Substitutions in a minibinder against a putative methyltransferase

The starting design is an 82-residue minibinder that lays a four-stranded sheet against a helical surface of a putative methyltransferase from Actinomycetes. All structures here are predictions, and every statement about binding is inferred from them, not measured.

Target sequence: MTGDSTRAAYSARAAEYAELLGSIDHAAAPDINRITEWARGISGPVLDVGCGAGQWTQLLTDLGCEAEGIDPVPEFIDIAQDTHPDITFWVGRAEDLGVPDGSLGGVLAWYSLIHTDPSLISDALTEFARCVRPGGRLALGFFTGPSLEPFDHAITTAWFWPVEQLQRKVEEAGFTVTDTGTRTDPGTRPHGAILATL

Starting design: MTIEELLSEEEIKEIAKEMFKQIEEQWKDKNNDKVELRDEELGIRFFARFHRETKTLTLFIWNPNGSPYDAELKTYKLEELQ

Folding the sequences together gives this model.
């Protein structure tokens, strides 16, 4: 699945998804807690990659991070700018963030790579590694499972990643994985998280 | 376990009808086309919006302990909600 076709699918439902995803009240408390702890003590700019309506970017800013957001869906960026006028957001892709080498203290990519074809995931991860300074951090949120498989997500095809397989991709890009976790709740697909440093 | 394993299509539609009634009541007073509900026993949230231009209701269903990124989306025409 290419970024262009994922962008188009989200653009078609951007207002609806911005209302659903853009309220921090809709986010899972364990995810809020993990992102909060991950952000503690980050020095330097933090980029929220796949920021949608900007809810995580705002959380990072509230925690004292120098945070900005990037998303390939222009409609999401419009909504994020309107909702969070003091934060910088721009249109862009995970594979080409447009920032200097080693300029970031951290990258948050929370469910933002779930539609990326597994054969292309390394392009984004390599770009994250280029942008993050030595000792900088990465946090990924994703759907996990026992096998690397596609599924019919409400927007477009998404992928289950075994934690160990995605961890290997993160390590191949140059990161050291520092924490992983999974969570399954009734009525949900399994959640996975990977935290890493460069 | 999926949302469909927790709630039948018929149960979801009855919830959609109830949420539509709440939207119509709120519209009278507040011009608000959106409503949220929680099922405390199942631990499931519902978020609905009525689109007056297309006369359709959209309904997101998810477990708040999981993630809204996994929300089920249902769409109903006004005729189905009467």
């Amino acid at each position: 699945m290419t970024g262009d076709s994922t962008r188009a699918a989200y653009s078609a439902r951007a207002a609806e998804y911005a209302e659903l995803l853009g309220s921090i009240d809709h986010a899972a408390a364990p995810d809020i807690n993990r992102i909060t702890e991950w952000a503690r003590g980050i020095s330097g700019p933090v980029l929220d990659v796949g920021c949608g309506a900007g809810q995580w970017t705002q959380l990072l800013t509230d925690l004292g991070c120098e945070a900005e957001g990037i998303d390939p869906v222009p409609e999401f960026i419009d909504i994020a700018q309107d909702t969070h006028p003091d934060i910088t957001f721009w249109v862009g892709r995970a594979e080409d963030l447009g920032v200097p080498d080693g300029s970031l203290g951290g990258v948050l990519a929370w469910y933002s790579l779930i539609h990326t074809d597994p054969s292309l995931i390394s392009d984004a991860l390599t770009e994250f590694a280029r942008c993050v300074r030595p000792g900088g951090r990465l946090a990924l949120g994703f759907f996990t499972g026992p096998s690397l498989e596609p599924f019919d997500h409400a927007i477009t095809t998404a992928w289950f990643w075994p934690v160990e397989q995605l961890q290997r991709k993160v390590e191949e890009a140059g990161f050291t994985v520092t924490d992983t976790g999974t969570r399954t709740d009734p009525g949900t697909r399994p959640h996975g998280a990977i935290l890493a440093t460069l | 376990m999926t949302i469909e394993e927790l709630l039948s299509e018929e149960e979801i539609k009855e919830i959609a009808k109830e949420m539509f009634k709440q939207i119509e009541e709120q519209w009278k007073d507040k011009n608000n086309d959106k409503v949220e509900l929680r099922d405390e026993e199942l631990g499931i949230r519902f978020f609905a919006r009525f689109h007056r231009e297309t006369k359709t209701l959209t309904l997101f269903i998810w477990n708040p302990n999981g993630s809204p990124y996994d929300a089920e989306l249902k769409t109903y025409k006004l005729e189905e909600l009467q």

The binder's sheet covers the target's Arg13, Glu16, Tyr17, Glu19, Leu20 and His26. The loop between its third and fourth strands reaches toward the target's Tyr111, Phe143 and a loop spanning Thr184 to Arg189. Each mutant is compared with the parent sequence, meaning the best design so far, and all substitutions are in the binder.

Phe60Met, in the third strand, is predicted to be harmful. Methionine touches the same target residues, Glu16, Tyr17 and Leu20, but the binder's Glu36 loses its hold on the target's His26. A flexible chain may support this interface less well than a flat ring.

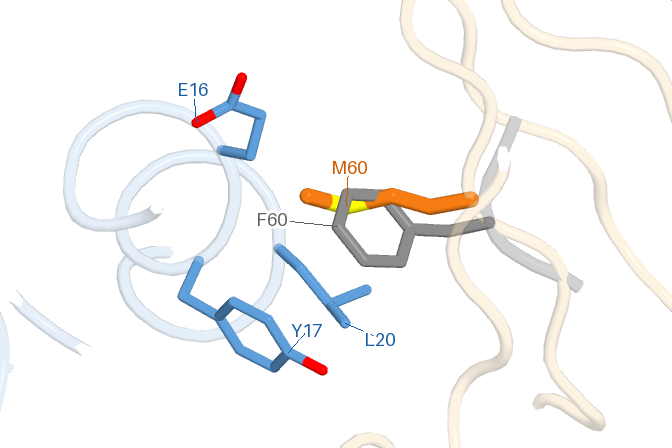
Phe60Met beside the target's Glu16, Tyr17 and Leu20, with the old side chain gray, the new one orange and target residues blue. In every panel, a dashed line is a polar contact in that particular model; the description keeps to bonds found in a majority of the models.

Asn63Lys, in the long loop, is predicted to be helpful. Lysine keeps the hydrogen bond to the backbone of the target's Pro186 and extends the packing from Thr188 to Pro186 and Gly187. A larger polar side chain seems to suit this spot, and the mutant becomes the parent sequence.

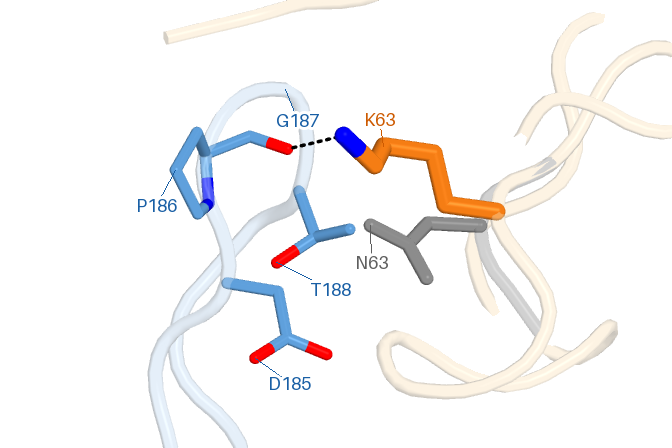
Asn63Lys with the target's Asp185, Pro186, Gly187 and Thr188.

At the N-terminus, Met1Gln is predicted to be harmless but brings no gain, so it is not kept. Methionine rests on the target's Pro186 and Gly187 and makes a backbone hydrogen bond with Thr188, whereas glutamine only grazes that loop. These contacts appear dispensable.

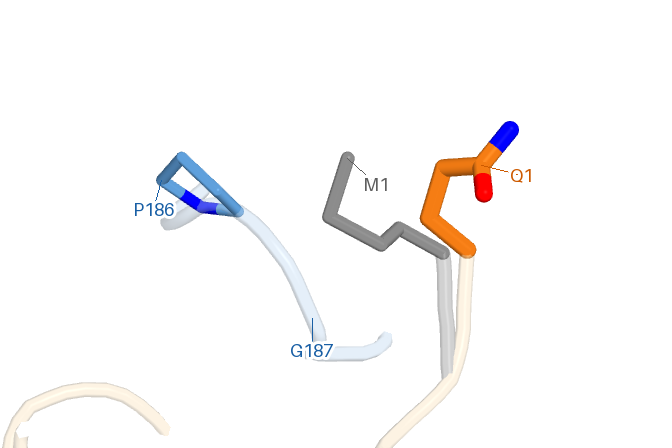
Met1Gln near the target's Pro186 and Gly187.

Leu73Lys, in the fourth strand, is predicted to be very harmful. Leucine lies against the target's Arg13, and with lysine the binder can no longer be placed reliably. Putting a positive charge beside arginine is a plausible cause.

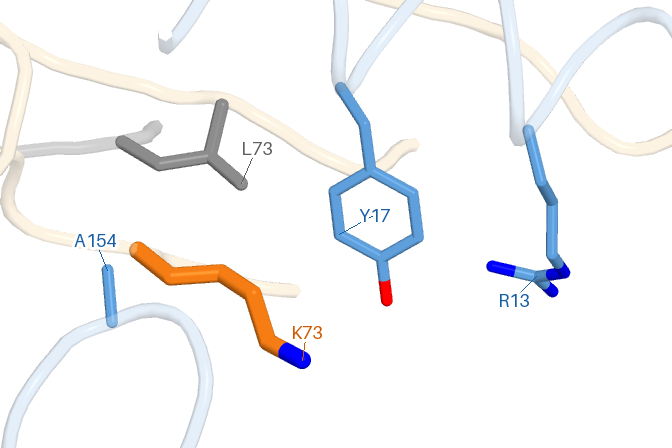
Leu73Lys with the target's Arg13, Tyr17 and Ala154.

The loop substitution Asn65Asp is also predicted to be very harmful, leaving no trustworthy model of the complex. Asparagine sits against the target's Asp185 while its backbone bonds to Arg183. Aspartate has nearly the same shape, which points to repulsion from Asp185.

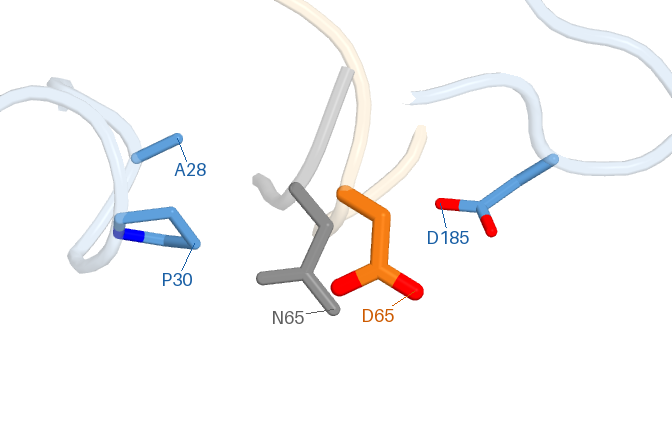
Asn65Asp among the target's Ala28, Pro30 and Asp185.

Further along the loop, Tyr69Asp is predicted to be severely harmful. Tyrosine nestles against the target's Leu21, Trp110 and Tyr111, hydrogen-bonds to Gln55 and Trp56, and bonds through its backbone to His153. The mutant has no dependable binding mode, perhaps because burying a carboxylate in this largely aromatic pocket is costly.

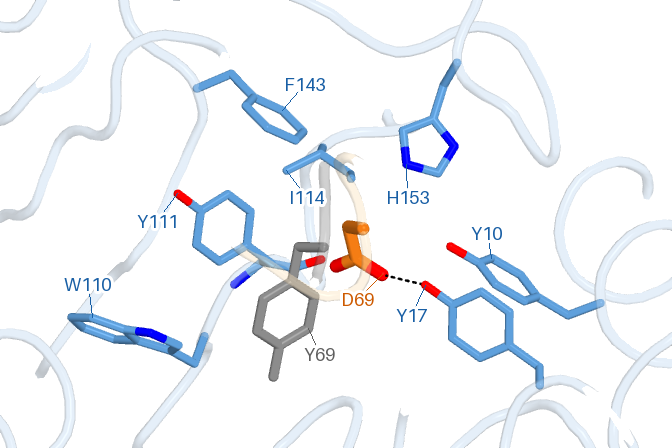
Tyr69Asp with target residues including Tyr17, Trp110, Tyr111 and His153.

Arg38Glu and Arg49Ile, made together in the first and second strands, are predicted to be very helpful. Position 38 has no stable contact with the target in either form. Position 49 trades a salt bridge with the target's Glu19 for packing against Glu16 and Glu19. The binder's Phe47 also reaches the target's Leu20, and its Thr58 gains a hydrogen bond to Glu16. The sheet may be seating more closely, although neither substitution can be credited alone. Both enter the parent sequence.

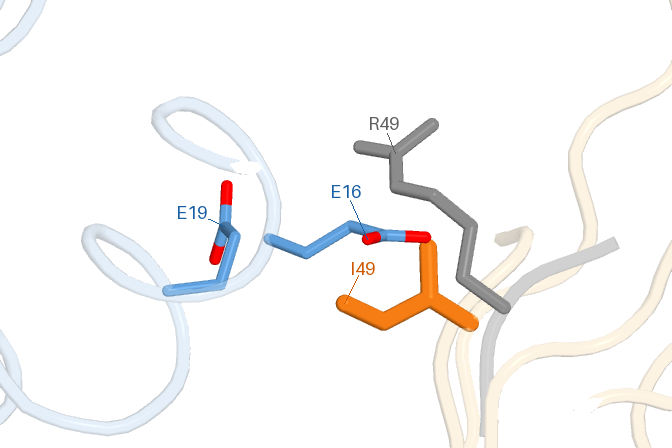
Arg49Ile beside the target's Glu16 and Glu19.

Ala71Glu, in the long loop, is predicted to be harmful. Alanine hardly reaches the target's Leu20 and Ala154, while glutamate packs against Tyr17 and Leu20 and hydrogen-bonds to Tyr17. However, the binder's Gly66 loses its backbone bond to the target's Arg183, so the added bulk may shift the loop.

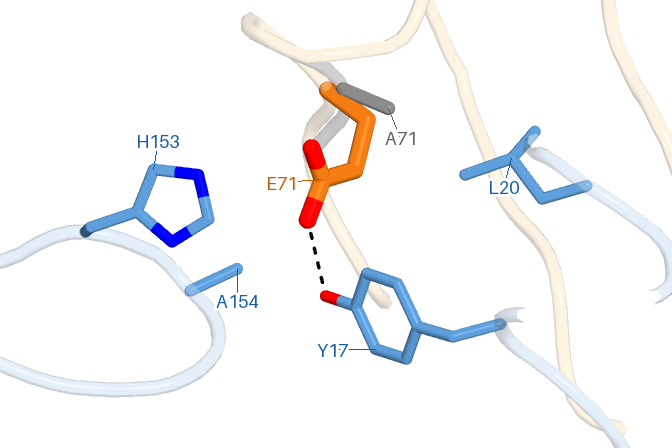
Ala71Glu with the target's Tyr17, Leu20, His153 and Ala154.

In the first strand, Lys34His is predicted to be harmful. Lysine lies along the target's Glu19 and forms a salt bridge with it. Histidine, shorter and mostly uncharged, makes only glancing contact, which suggests that the charge pair matters.

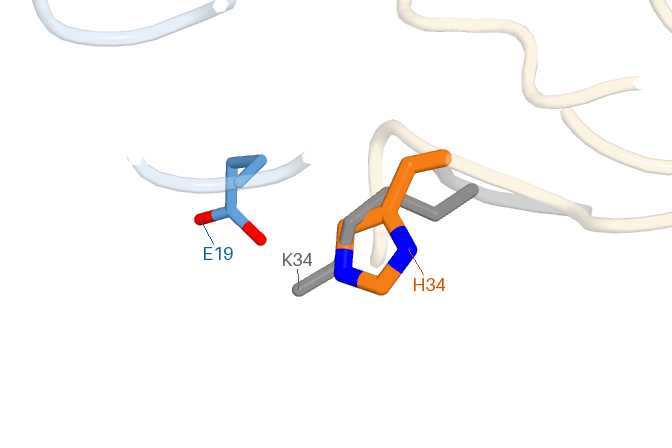
Lys34His beside the target's Glu19.

Asp70Thr is predicted to be harmful too. This loop aspartate touches the target's Phe143 and holds Arg189 through both a salt bridge and a hydrogen bond to its backbone. Neutral threonine only brushes these residues, probably leaving the loop less well anchored.

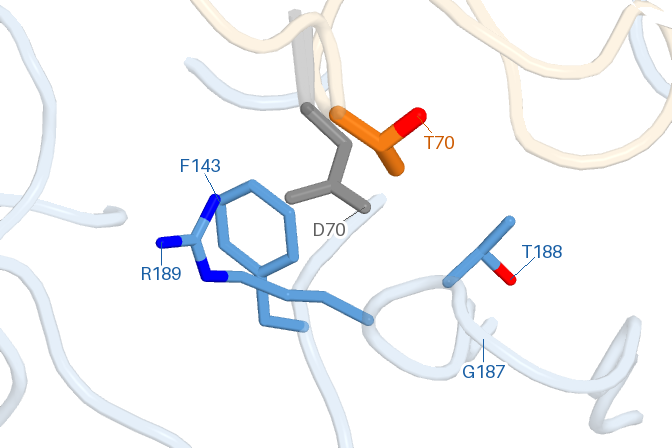
Asp70Thr with the target's Phe143, Gly187, Thr188 and Arg189.

Phe60Tyr adds just a hydroxyl to the third strand, yet is predicted to be very harmful. The ring keeps its three target partners, and tyrosine gains a hydrogen bond to Glu16. Meanwhile the binder's Ile49 leaves the target's Glu19, and its Gly66 switches from Arg183 to His191. Accommodating the hydroxyl may displace the binder.

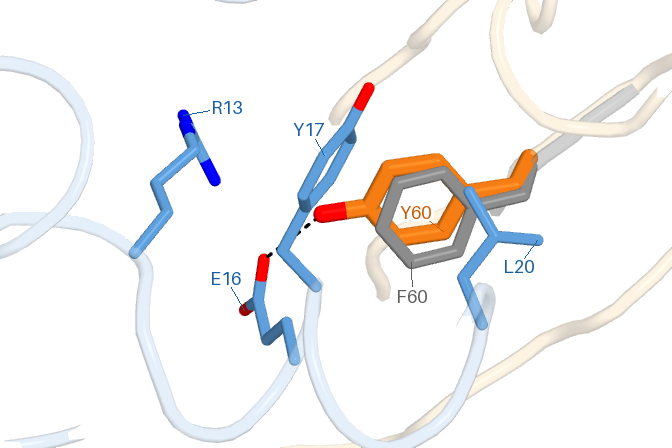
Phe60Tyr with the target's Arg13, Glu16, Tyr17 and Leu20.

Lys63His is predicted to be harmless, with no advantage, and lysine stays. In this loop position, histidine retains contact with the target's Thr188 but gives up Gly187 and the bond to Pro186. Neither that bond nor a full positive charge seems essential.

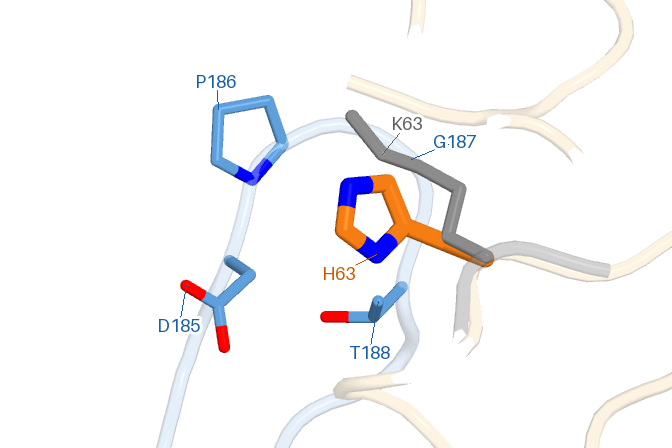
Lys63His with the target's Asp185, Pro186, Gly187 and Thr188.

Pro68Lys, in the same loop, is predicted to be strongly harmful. Proline fits among the target's Leu20, Leu21, His26 and Ala27, and the mutant yields no credible docked arrangement. Lysine probably suits this mostly nonpolar hollow poorly, and it also removes proline's restraint on the backbone.

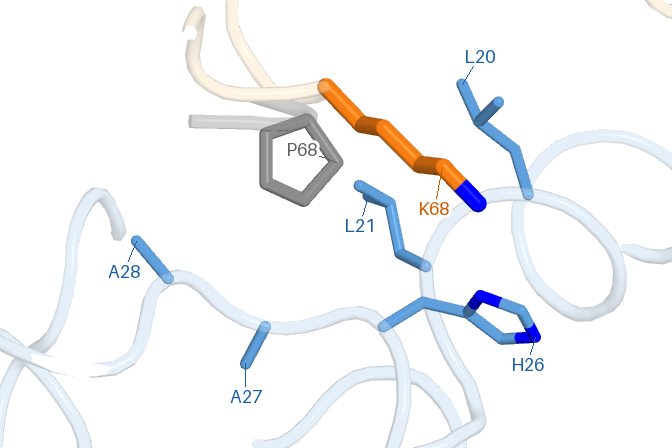
Pro68Lys among the target's Leu20, Leu21, His26, Ala27 and Ala28.

Combining Lys34Met in the first strand with Phe60Leu in the third is predicted to be very harmful. Methionine still touches the target's Glu19 but cannot form the salt bridge. Leucine keeps phenylalanine's target neighbors, while the binder's Phe47 loses contact with the target's Leu20. Both positions have already proved sensitive, so either substitution could be responsible.

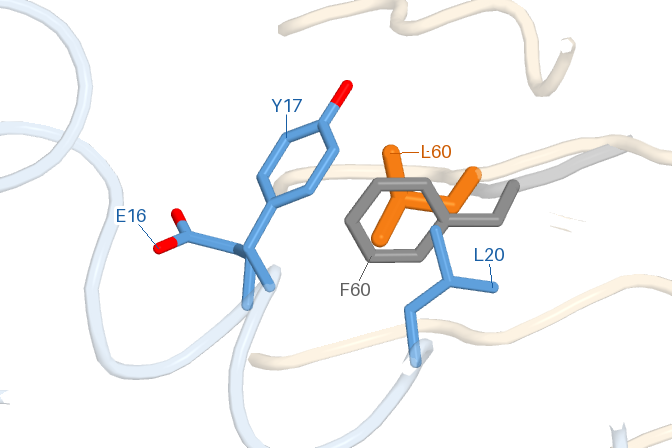
Phe60Leu beside the target's Glu16, Tyr17 and Leu20.

The mutant pairing Phe47Trp in the second strand with Lys63Ile in the loop is predicted to be harmful. Phenylalanine touches the target's Glu19, Leu20 and His26, but the bulkier tryptophan keeps only His26. Isoleucine stays against the target's Gly187 and Thr188 without bonding to Pro186. Crowding at position 47 is possible, but the two effects cannot be separated.

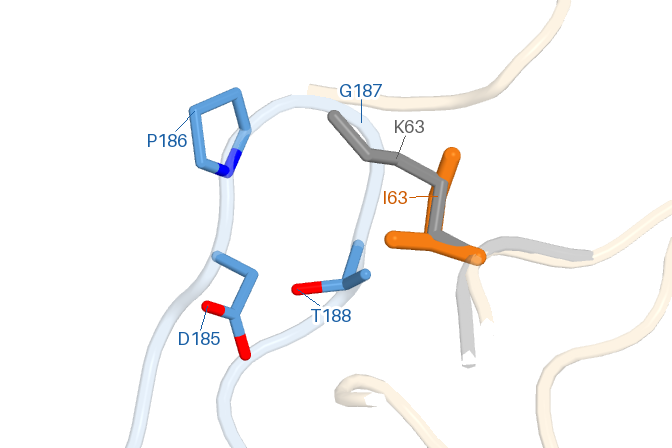
Lys63Ile with the target's Asp185, Pro186, Gly187 and Thr188.

Together, Arg45His in the second strand and Tyr69Ala in the loop are predicted to be harmless, though no better, and are not kept. Histidine drops arginine's hydrogen bond to the backbone of the target's Asp25. Alanine retains only contact with the target's Tyr111 and the backbone bond to His153. The contacts do not explain why so much can be lost at no apparent cost, but the result suggests that Tyr69Asp suffers more from its charge than from the missing ring.

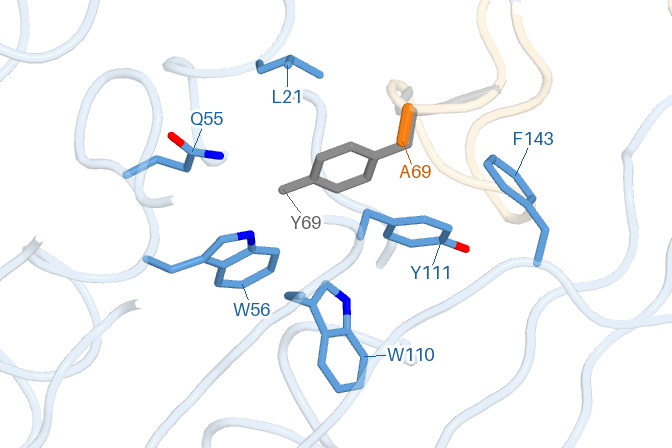
Tyr69Ala with the target's Leu21, Gln55, Trp56, Trp110, Tyr111 and Phe143.

Phe47Leu, in the second strand, is predicted to be helpful. Leucine keeps the packing against the target's Glu19 and Leu20 while releasing His26, and the binder's Ala71 now settles against Leu20. A smaller nonpolar side chain may allow a closer fit, and it is carried forward.

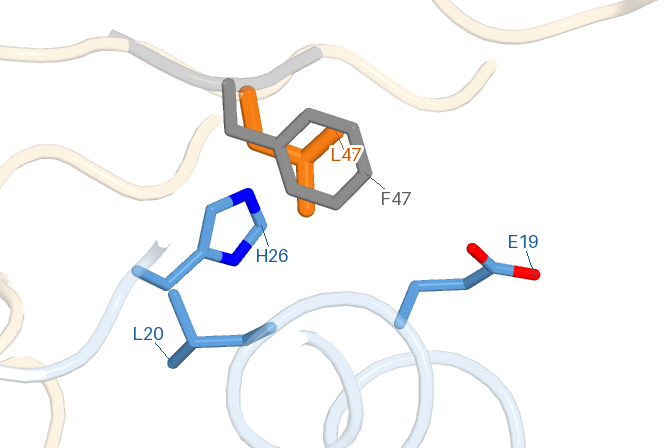
Phe47Leu with the target's Glu19, Leu20 and His26.

The best design overall carries Arg38Glu, Phe47Leu, Arg49Ile and Asn63Lys. It is predicted to be a large improvement on the start, with a confidently modelled interface in which its Lys63 also forms a salt bridge with the target's Asp185.

Final design: MTIEELLSEEEIKEIAKEMFKQIEEQWKDKNNDKVELEDEELGIRFLAIFHRETKTLTLFIWKPNGSPYDAELKTYKLEELQ

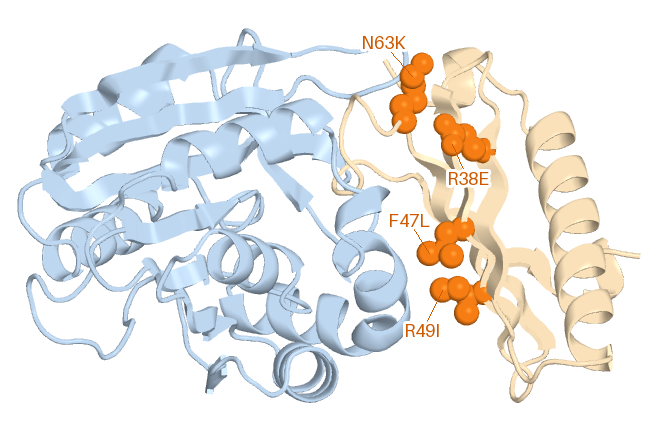
The whole final complex, with the target pale blue, the binder pale orange and side chains that differ from the start as orange spheres.

For this target, the predictions favor a nonpolar sheet face over the helix bearing Glu16, Tyr17 and Leu20. On the binder, that means phenylalanine at 60, leucine at 47 and 73, and isoleucine at 49, which is tested only alongside Glu38. They also favor two salt bridges, from Lys34 to the target's Glu19 and from Asp70 to its Arg189. The binder's long loop does best with proline at 68, a small residue at 71, neutral asparagine at 65, and lysine or histidine at 63. Tyrosine at 69 makes many contacts, though alanine is tolerated in the one pairing tried.

The predictions disfavor like charges beside the target's Arg13 and Asp185, charged side chains in the pockets that hold binder positions 68 and 69, and extra hydrogen bonds at positions 60 and 71 that come at the expense of the surrounding fit.